The binder covered a largely helical face of its target, a carrier domain-containing protein from Eubacteriales. On this face, exposed isoleucine, valine and leucine side chains form a greasy strip bordered by aspartates and glutamates. The binder was a three-helix minibinder of 69 residues. Every structure and every effect on binding described here was computed, not measured.

Target sequence: MDIRLSIMKVLDEMGIYTTDINLKEDIDLTKYIADSIMFISFVVDLEEKLKIEIPDELLQVKNIVSLNGFANSIELLIK

Starting binder sequence: PDAEAFAEILLQVFFDLRRAKRGDASVVEEMLDALEEQVEKLQDPEVGEQLQKVIEKLRKRIERRLRRR

Backbone model:
Amino acid sequence: MDIRLSIMKVLDEMGIYTTDINLKEDIDLTKYIADSIMFISFVVDLEEKLKIEIPDELLQVKNIVSLNGFANSIELLIK
Amino acid sequence: PDAEAFAEILLQVFFDLRRAKRGDASVVEEMLDALEEQVEKLQDPEVGEQLQKVIEKLRKRIERRLRRR
Repeated sequence: MDIRLSIMKVLDEMGIYTTDINLKEDIDLTKYIADSIMFISFVVDLEEKLKIEIPDELLQVKNIVSLNGFANSIELLIK
Repeated sequence: PDAEAFAEILLQVFFDLRRAKRGDASVVEEMLDALEEQVEKLQDPEVGEQLQKVIEKLRKRIERRLRRR
């Protein structure tokens, strides 16, 4: 499963506008996840979609400044 | 009550759920009930609705964890 595509699908399901997002470039997710409430919802939905538990150390807003970085960290968890 | 303050409490509850043992889960449920009651008092219904969805998701995680044992 492409982790970046899963992240984008969760954002879309949350009602976040994703049509302007270019997945070929790194994306600052804090532009779309504006507060802690949205962040918690994002994490819960993503964990359910991927059937994983994301470590608490990744559950900080600063860790989603880079979509590629966050997705890479999750890929390491799955392997 | 401030929505941001509620979000931080919900985040703490979320972390507590990840560490919860069977006895701890009932305390977390009581905290979620109290938060839900306070969410009903928020002036912004869109924020309140989003918080209720998060609270419901956390309740399902508690139920799933309890089901293991």

At the start, the binder's first helix laid Ala7, Leu10, Leu11, Phe14 and Phe15 along the target's Ile37, Ile40, Val43, Val44 and Leu59. Its Arg18 paired with the target's Glu47 and Asp56, and its Arg19 with that same aspartate. From the third helix, Leu51 and Val54 covered more of the strip, while Lys57, Arg61 and Arg64 met the acidic border. Each trial was made from, and compared with, the best design so far, called the parent.

## Trial 1: E30R+Q50A+R68Q

Given E30R+Q50A+R68Q, predicted binding stayed about level, and the parent was kept. Binder position 50, in the third helix, only grazed the target's Ile37 as either glutamine or alanine. Position 30 in the second helix and position 68 in the tail made no lasting contact. The binder's Arg65 gained a salt bridge to the target's Glu53, without evident benefit.

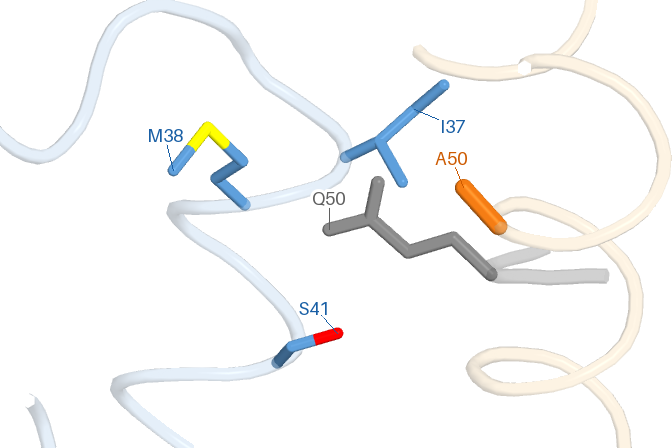
Q50A beside the target's Ile37, Met38 and Ser41, with the old side chain gray, the new one orange and target residues blue. Each close-up shows one of several predicted models, with close polar atoms joined by dashes; only those that persist from model to model count as bonds in the text.

## Trial 2: F15L+L51R

In the F15L+L51R variant, the modelled bond with the target was stronger, and this became the parent. In the first helix, Phe15 had rested against the target's Asp56 and Leu59, whereas leucine merely brushed Asp56. In the third, Arg51 kept leucine's contact with the target's Ile37, presumably through its aliphatic stem, and the binder's Arg18 gained a salt bridge to the target's Glu53. Extra positive charge may have suited this acidic target, but neither change was tested alone.

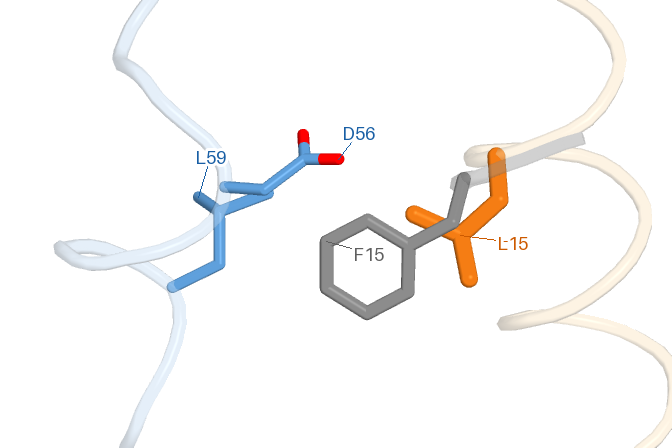
F15L with the target's Asp56 and Leu59.

## Trial 3: D24E+M31R+I62V+R65K

By the model's reckoning, D24E+M31R+I62V+R65K made a stronger binder, and all four changes were carried forward. Only binder position 65 engaged the target, with lysine preserving arginine's salt bridge to Glu53. Positions 24 and 31 in the second helix and 62 in the third stayed off the interface. Elsewhere, the binder's Lys57 regained contact with the target's Val44, and Arg18 lost its newly formed bridge. These contacts did not obviously explain the gain.

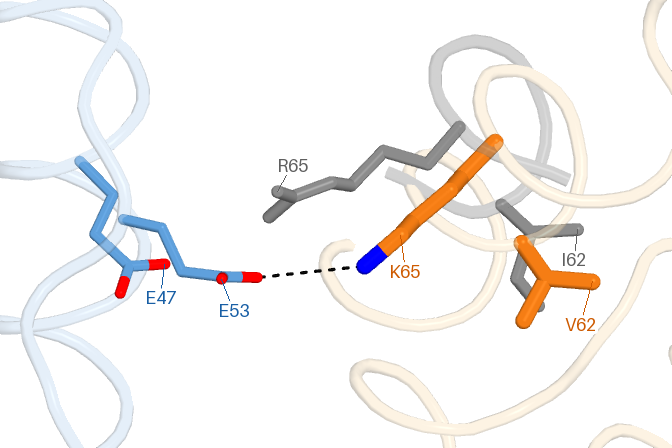
R65K and I62V with the target's Glu47 and Glu53.

## Trial 4: F14W+R18N+K57Y

With F14W+R18N+K57Y, predicted binding dropped, and the parent stood. The binder's Arg18 had paired with the target's Glu47 and Asp56 and hydrogen-bonded to its Ile54 backbone; the short, neutral asparagine scarcely reached Asp56. Trp14 gave up phenylalanine's place on the target's Val43, Val44 and Glu47 and lay on Ile40 and Leu59. The binder's Tyr57 took the vacated site, without lysine's bridge to the target's Asp45. The whole binder shifted, and the new aromatic contacts apparently did not repay the lost charge pairs.

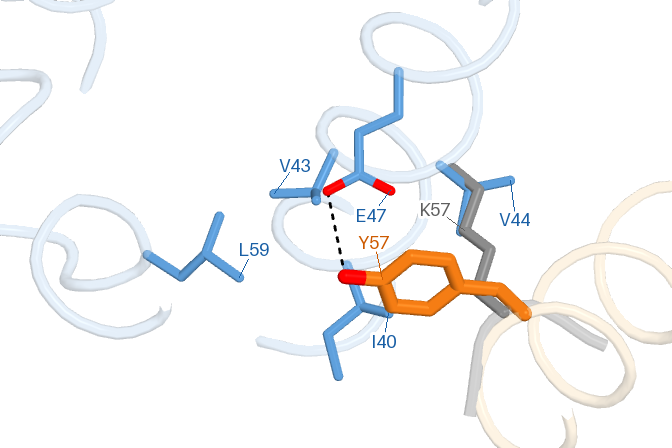
K57Y among the target's Ile40, Val43, Val44, Glu47 and Leu59, with the old binder laid onto the new pose.

## Trial 5: R18L+Q50L+K57N

In the R18L+Q50L+K57N variant, computed binding was far weaker than in the parent, which was kept. The binder could not be placed reliably, so its new contacts were unknown. Leucine could not reproduce Arg18's bridges to the target's Glu47 and Asp56, nor asparagine Lys57's bridge to the target's Asp45. Losing charged anchors on both contacting helices seemed a likelier cause than replacing the binder's peripheral Gln50.

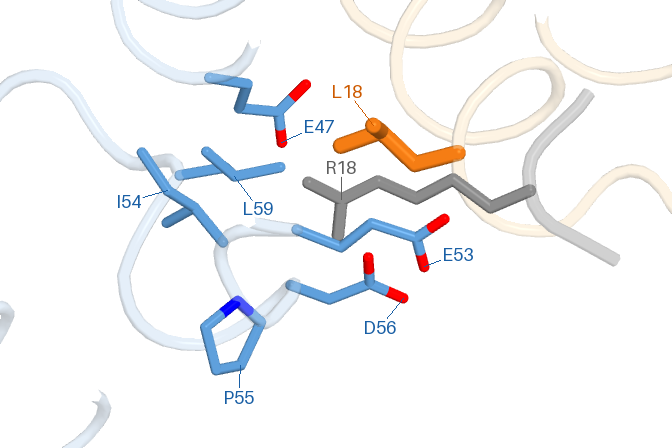
R18L with the target's Glu47, Glu53, Ile54, Asp56 and Leu59.

## Trial 6: L10I+L11Y+R19E

The model made L10I+L11Y+R19E a weaker binder than the parent, and it was set aside. In the first helix, Ile10 still leaned on the target's Ile40, and Tyr11 touched it as lightly as leucine had. Glu19 lost arginine's salt bridge to the target's Asp56, and the binder's Arg61 let go of the target's Glu48 and Val44 backbone. Putting an acid near the acidic border plausibly contributed, though the other changes could not be cleared.

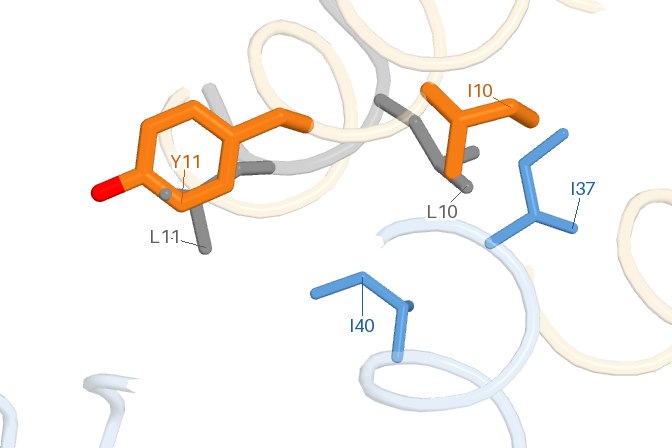
L10I and L11Y with the target's Ile37 and Ile40.

## Trial 7: P1S+L15F+V47I

Given P1S+L15F+V47I, predicted binding rose, and the variant became the parent. The restored Phe15 again lay against the target's Asp56 and Leu59, which leucine had only skimmed. The binder's Phe14, Arg18 and Gln50 also gained contact with the target's Ile40, Leu59 and Ile37, respectively. Binder positions 1 and 47 remained off the interface. Fuller coverage of the strip may have helped, but both directions of the swap at position 15 had now accompanied gains, so phenylalanine could not take the credit.

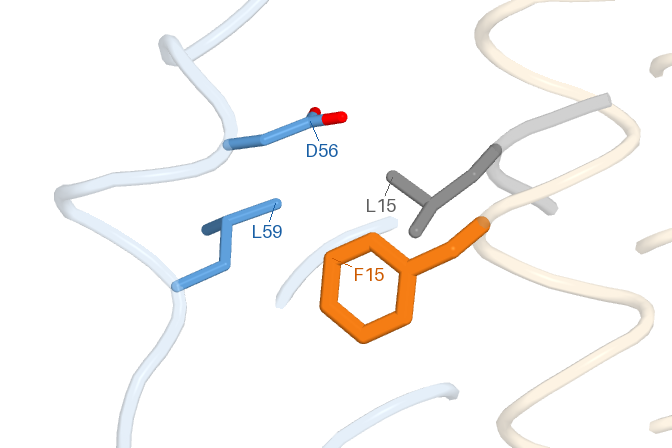
L15F with the target's Asp56 and Leu59.

## Trial 8: R19K+L58N+K65R

In the R19K+L58N+K65R variant, the predicted association was far weaker, and the parent remained. No trustworthy placement of the binder emerged. The changes at positions 19 and 65 conserved the charges that had paired with the target's Asp56 and Glu53. Leu58, in the third helix, had only lightly touched the target's Ile40 and Val44, but a polar asparagine there may have disturbed the binder's hydrophobic packing just behind the interface.

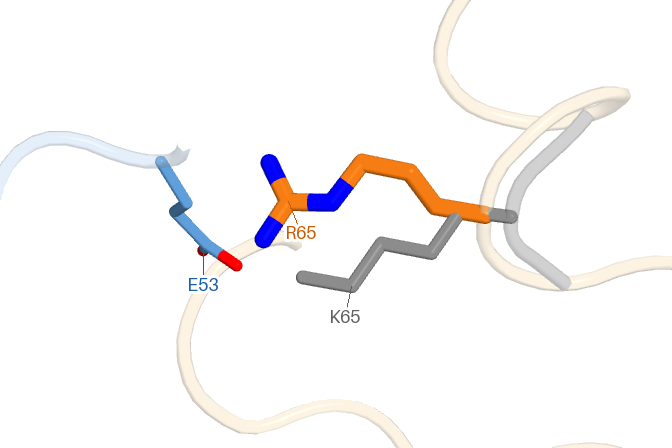
K65R beside the target's Glu53, with the variant laid onto the parent's pose.

## Trial 9: F6L+F15I+V54I

By the model's estimate, F6L+F15I+V54I bound far more weakly than the parent and was not kept. Leu6 lost phenylalanine's contact with the target's Ile37. Ile15 hardly reached the target's Asp56, and both it and the neighbouring Phe14 came away from the target's Leu59. At binder position 54, isoleucine kept valine's contact with the target's Ile37 but not with Ile40. All the replacements were hydrophobic, which suggested that shape mattered as well as greasiness.

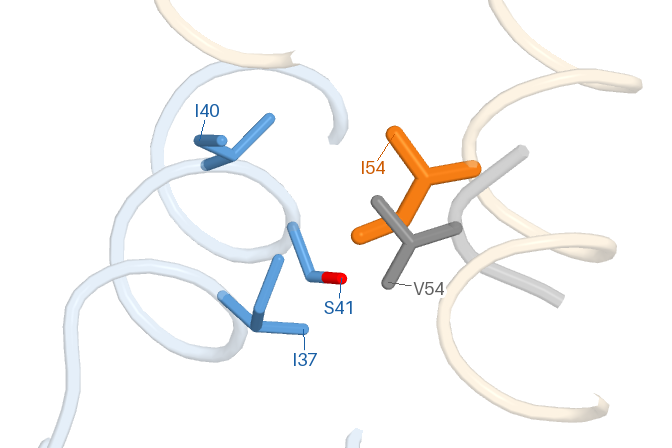
V54I with the target's Ile37, Ile40 and Ser41.

## Trial 10: L11N+F14E+R18F

With L11N+F14E+R18F, computed binding fell steeply, leaving the parent in place. The variant had no dependable docked position. Leu11 had covered the target's Ile40, and Phe14 its Ile40, Val43, Val44 and Leu59, so asparagine and glutamate offered polar groups to a nonpolar surface. Phe18 did the reverse, offering a ring where arginine had met the target's Glu47 and Asp56. Any of these mismatches could have been costly.

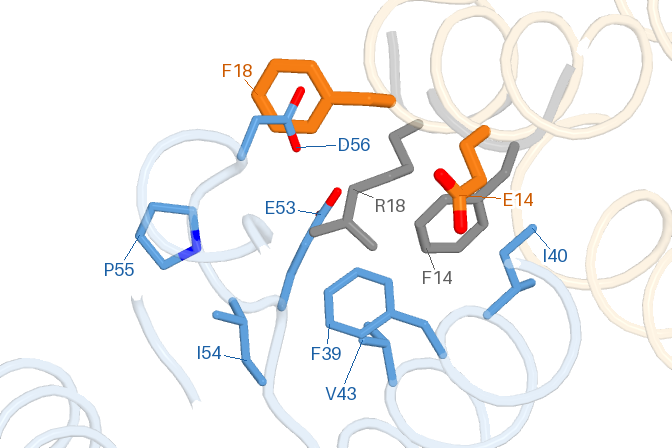
R18F and F14E near the target's Ile40, Val43, Ile54 and Asp56, with the variant laid onto the parent's pose.

## Trial 11: R19G+L58A

In the R19G+L58A variant, the modelled bond was far weaker, and the parent was retained. Gly19 lost the salt bridge to the target's Asp56, and Ala58 lost leucine's light touch on the target's Ile40 and Val44. The binder's Arg18, Gln50 and Arg61 also shed contacts. Glycine tends to destabilize helices and alanine can leave a cavity, so either change may have loosened the support for the interface.

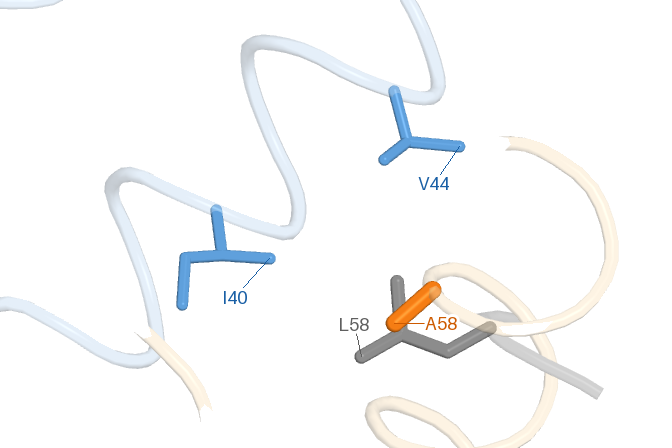
L58A with the target's Ile40 and Val44.

## Trial 12: L10A+F15W+R64K

The model judged L10A+F15W+R64K a weaker binder, so the parent stood. Ala10 retained little of leucine's contact with the target's Ile40, and Lys64 did not keep arginine's bridge to the target's Glu48. Trp15 held on to the target's Asp56 and Leu59 and added Phe39, but the binder's Phe14 and Arg18 both came off Leu59. The larger ring may have extended its reach at its neighbours' expense.

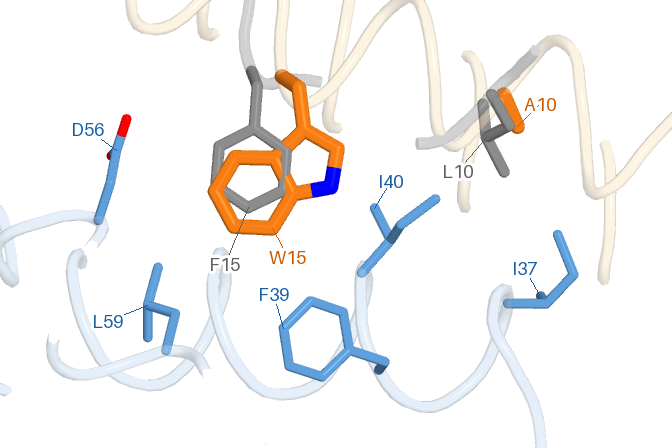
F15W and L10A with the target's Ile37, Phe39, Ile40, Asp56 and Leu59.

## Trial 13: D2M+F6I+P45E

Given D2M+F6I+P45E, predicted binding rose, and this became the parent. Ile6 gave up phenylalanine's contact with the target's Ile37, which the binder's Ala7 took over. Binder positions 2 and 45 never engaged the target. The binder's Arg61 settled against the target's Val44, while Leu10 and Lys65 parted from the target's Ile40 and Glu53. The contacts left the gain unexplained; replacing a proline early in the third helix might have helped the fold.

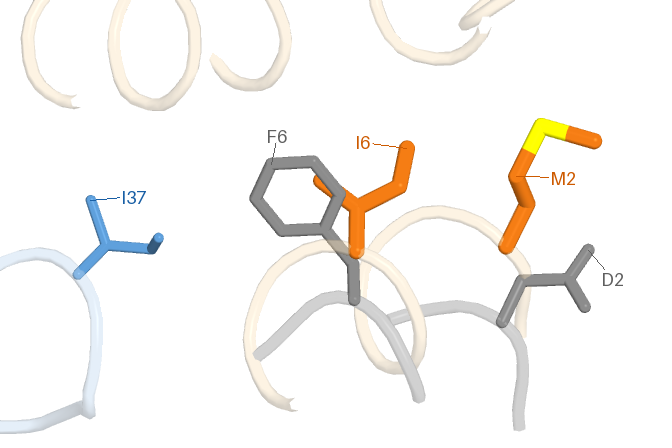
F6I and D2M with the target's Ile37.

## Trial 14: S26D+R61V

In the S26D+R61V variant, computed binding was about as strong as in the parent, which was kept. Val61 still touched the target's Val44 but lacked arginine's hydrogen bond to that backbone and its bridges to Glu47 and Glu48. The binder's Arg64 also lost its bridge, while Lys65 regained the target's Glu53, perhaps in compensation. Binder position 26 stayed off the interface. The charge pairs at this end of the third helix looked replaceable.

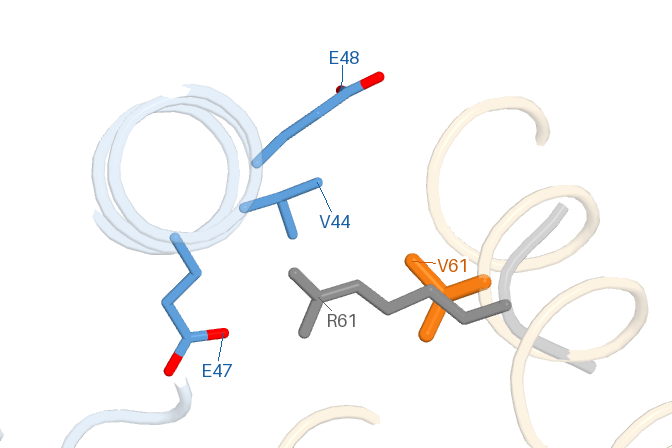
R61V with the target's Val44, Glu47 and Glu48.

## Trial 15: V27G+R68Q

By the model's reckoning, V27G+R68Q was a far weaker binder, and it was dropped. Neither position had a lasting target contact before or after, so the interface offered no explanation. Since R68Q had been tolerated in trial 1, suspicion fell on V27G, which removed a hydrophobic side chain from the binder's second helix and may have unsettled the bundle.

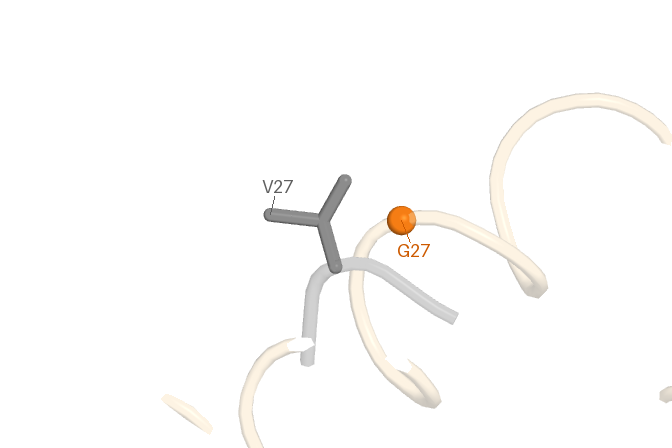
V27G, with no target residue near enough to be drawn.

## Trial 16: F15V+R64N

With F15V+R64N, predicted binding dropped sharply, and the parent remained. Val15 lost phenylalanine's hold on the target's Asp56 and Leu59. Asn64 lost the bridge to the target's Glu48, and the binder's Arg61 withdrew from that glutamate and from the target's Val44. The bridges to Glu48 had gone without evident cost in trial 14, which pointed toward position 15. Valine, like isoleucine, is beta-branched and may have suited neither the helix nor the distance to the target.

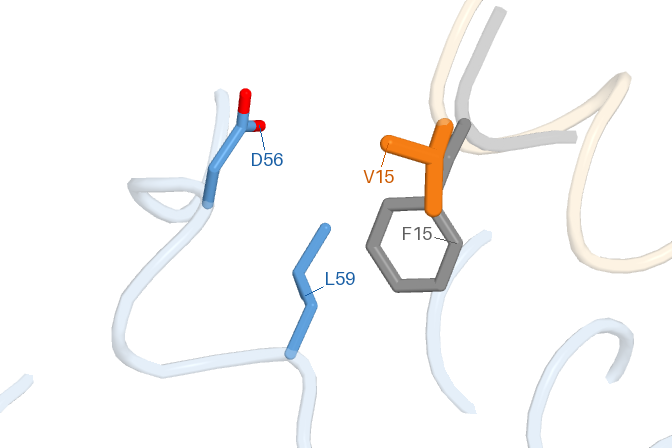
F15V with the target's Asp56 and Leu59.

## Trial 17: A34S+E46G+L66I

In the A34S+E46G+L66I variant, the modelled bond roughly matched the parent's, and the changes were not adopted. Binder position 34, in the second helix, and positions 46 and 66, in the third, made no persistent contact in either form. Even glycine was tolerated here, suggesting that its cost depended on its place in the bundle.

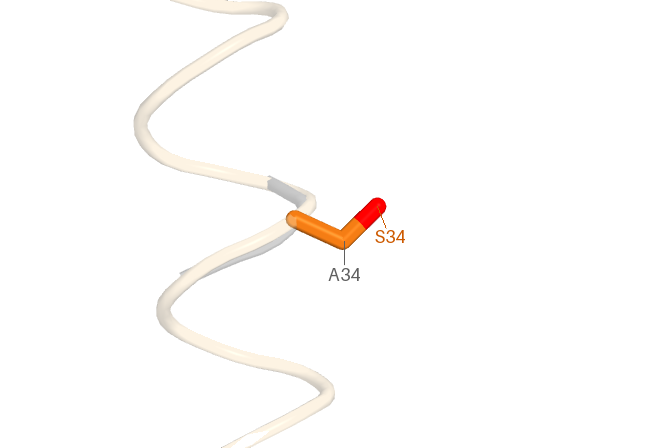
A34S, with no target residue close enough to show.

## Trial 18: D16A+E37A+R69N

The model rated D16A+E37A+R69N about as good a binder as the parent, which stayed. The binder's Asp16, Glu37 and Arg69, in the first helix, second helix and tail, had no stable partners on the target, nor did their replacements. Making the binder slightly more positive away from the interface was apparently not enough to help.

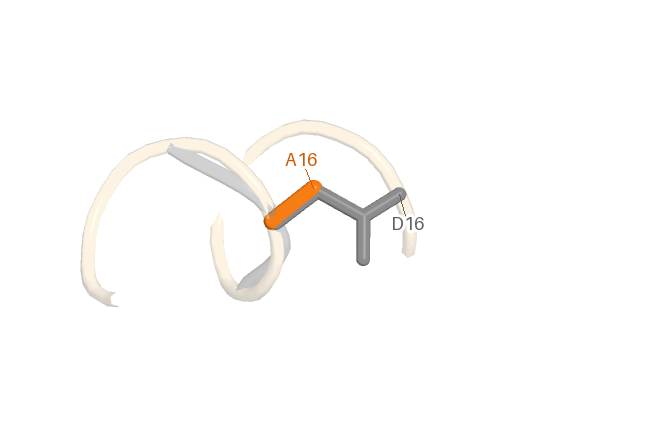
D16A, with no target residue within drawing distance.

## Trial 19: A34S+K53S+R61V

Given A34S+K53S+R61V, predicted binding stayed about level, and the parent was kept. Binder positions 34 and 53 remained clear of the target. As in trial 14, Val61 rested on the target's Val44 without arginine's bridges to Glu47 and Glu48, and the binder's Lys65 paired with the target's Glu53. The repeat supported the view that position 61 did not need a charge.

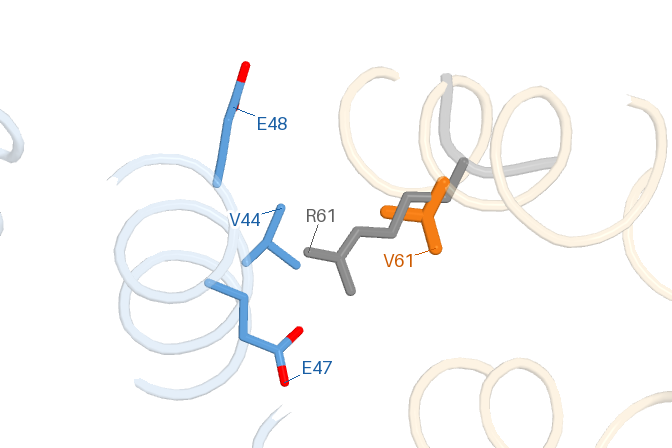
R61V beside the target's Val44, Glu47 and Glu48.

## The final design

The best design overall came from trial 13 and accumulated the changes of trials 2, 3, 7 and 13, with position 15 back at phenylalanine. It was predicted to bind far better than the start, through a confidently modelled interface. Of the residues that differed from the start, only Arg51 held a steady target contact, so much of the predicted gain may have been indirect.

Final binder sequence: SMAEAIAEILLQVFFDLRRAKRGEASVVEERLDALEEQVEKLQDEEIGEQRQKVIEKLRKRVERKLRRR

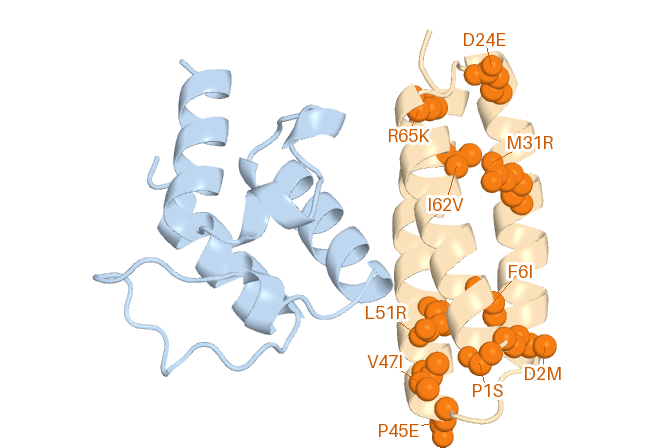
The whole final complex, with the target pale blue, the binder pale orange and the side chains that differ from the start as orange spheres.

## What this target wants from a binder

The predictions favored a close-fitting hydrophobic face flanked by positive charge. The binder's Ala7, Leu11, Val54 and Arg51 covered the target's Ile37 and Ile40, while its Phe14 spanned the target's Ile40, Val43, Val44 and Leu59. At binder position 15, phenylalanine and leucine both appeared in improved designs, whereas tryptophan accompanied a loss, and isoleucine and valine large ones.

Along the acidic border, the predictions favored arginine at binder position 18, reaching the target's Glu47, Asp56 and Ile54 backbone, together with Arg19 for the target's Asp56 and Lys57 for its Asp45. The salt bridges from binder positions 61, 64 and 65 appeared more negotiable, and valine served about as well as arginine at 61.

The changes to avoid were those that put polar residues over the greasy strip, removed positive charge from binder positions 18, 19 or 57, or stripped hydrophobic bulk from its Val27 and Leu58, which seemed to matter despite little or no target contact. Because every trial combined changes, these preferences for individual positions remain inferences from the predictions.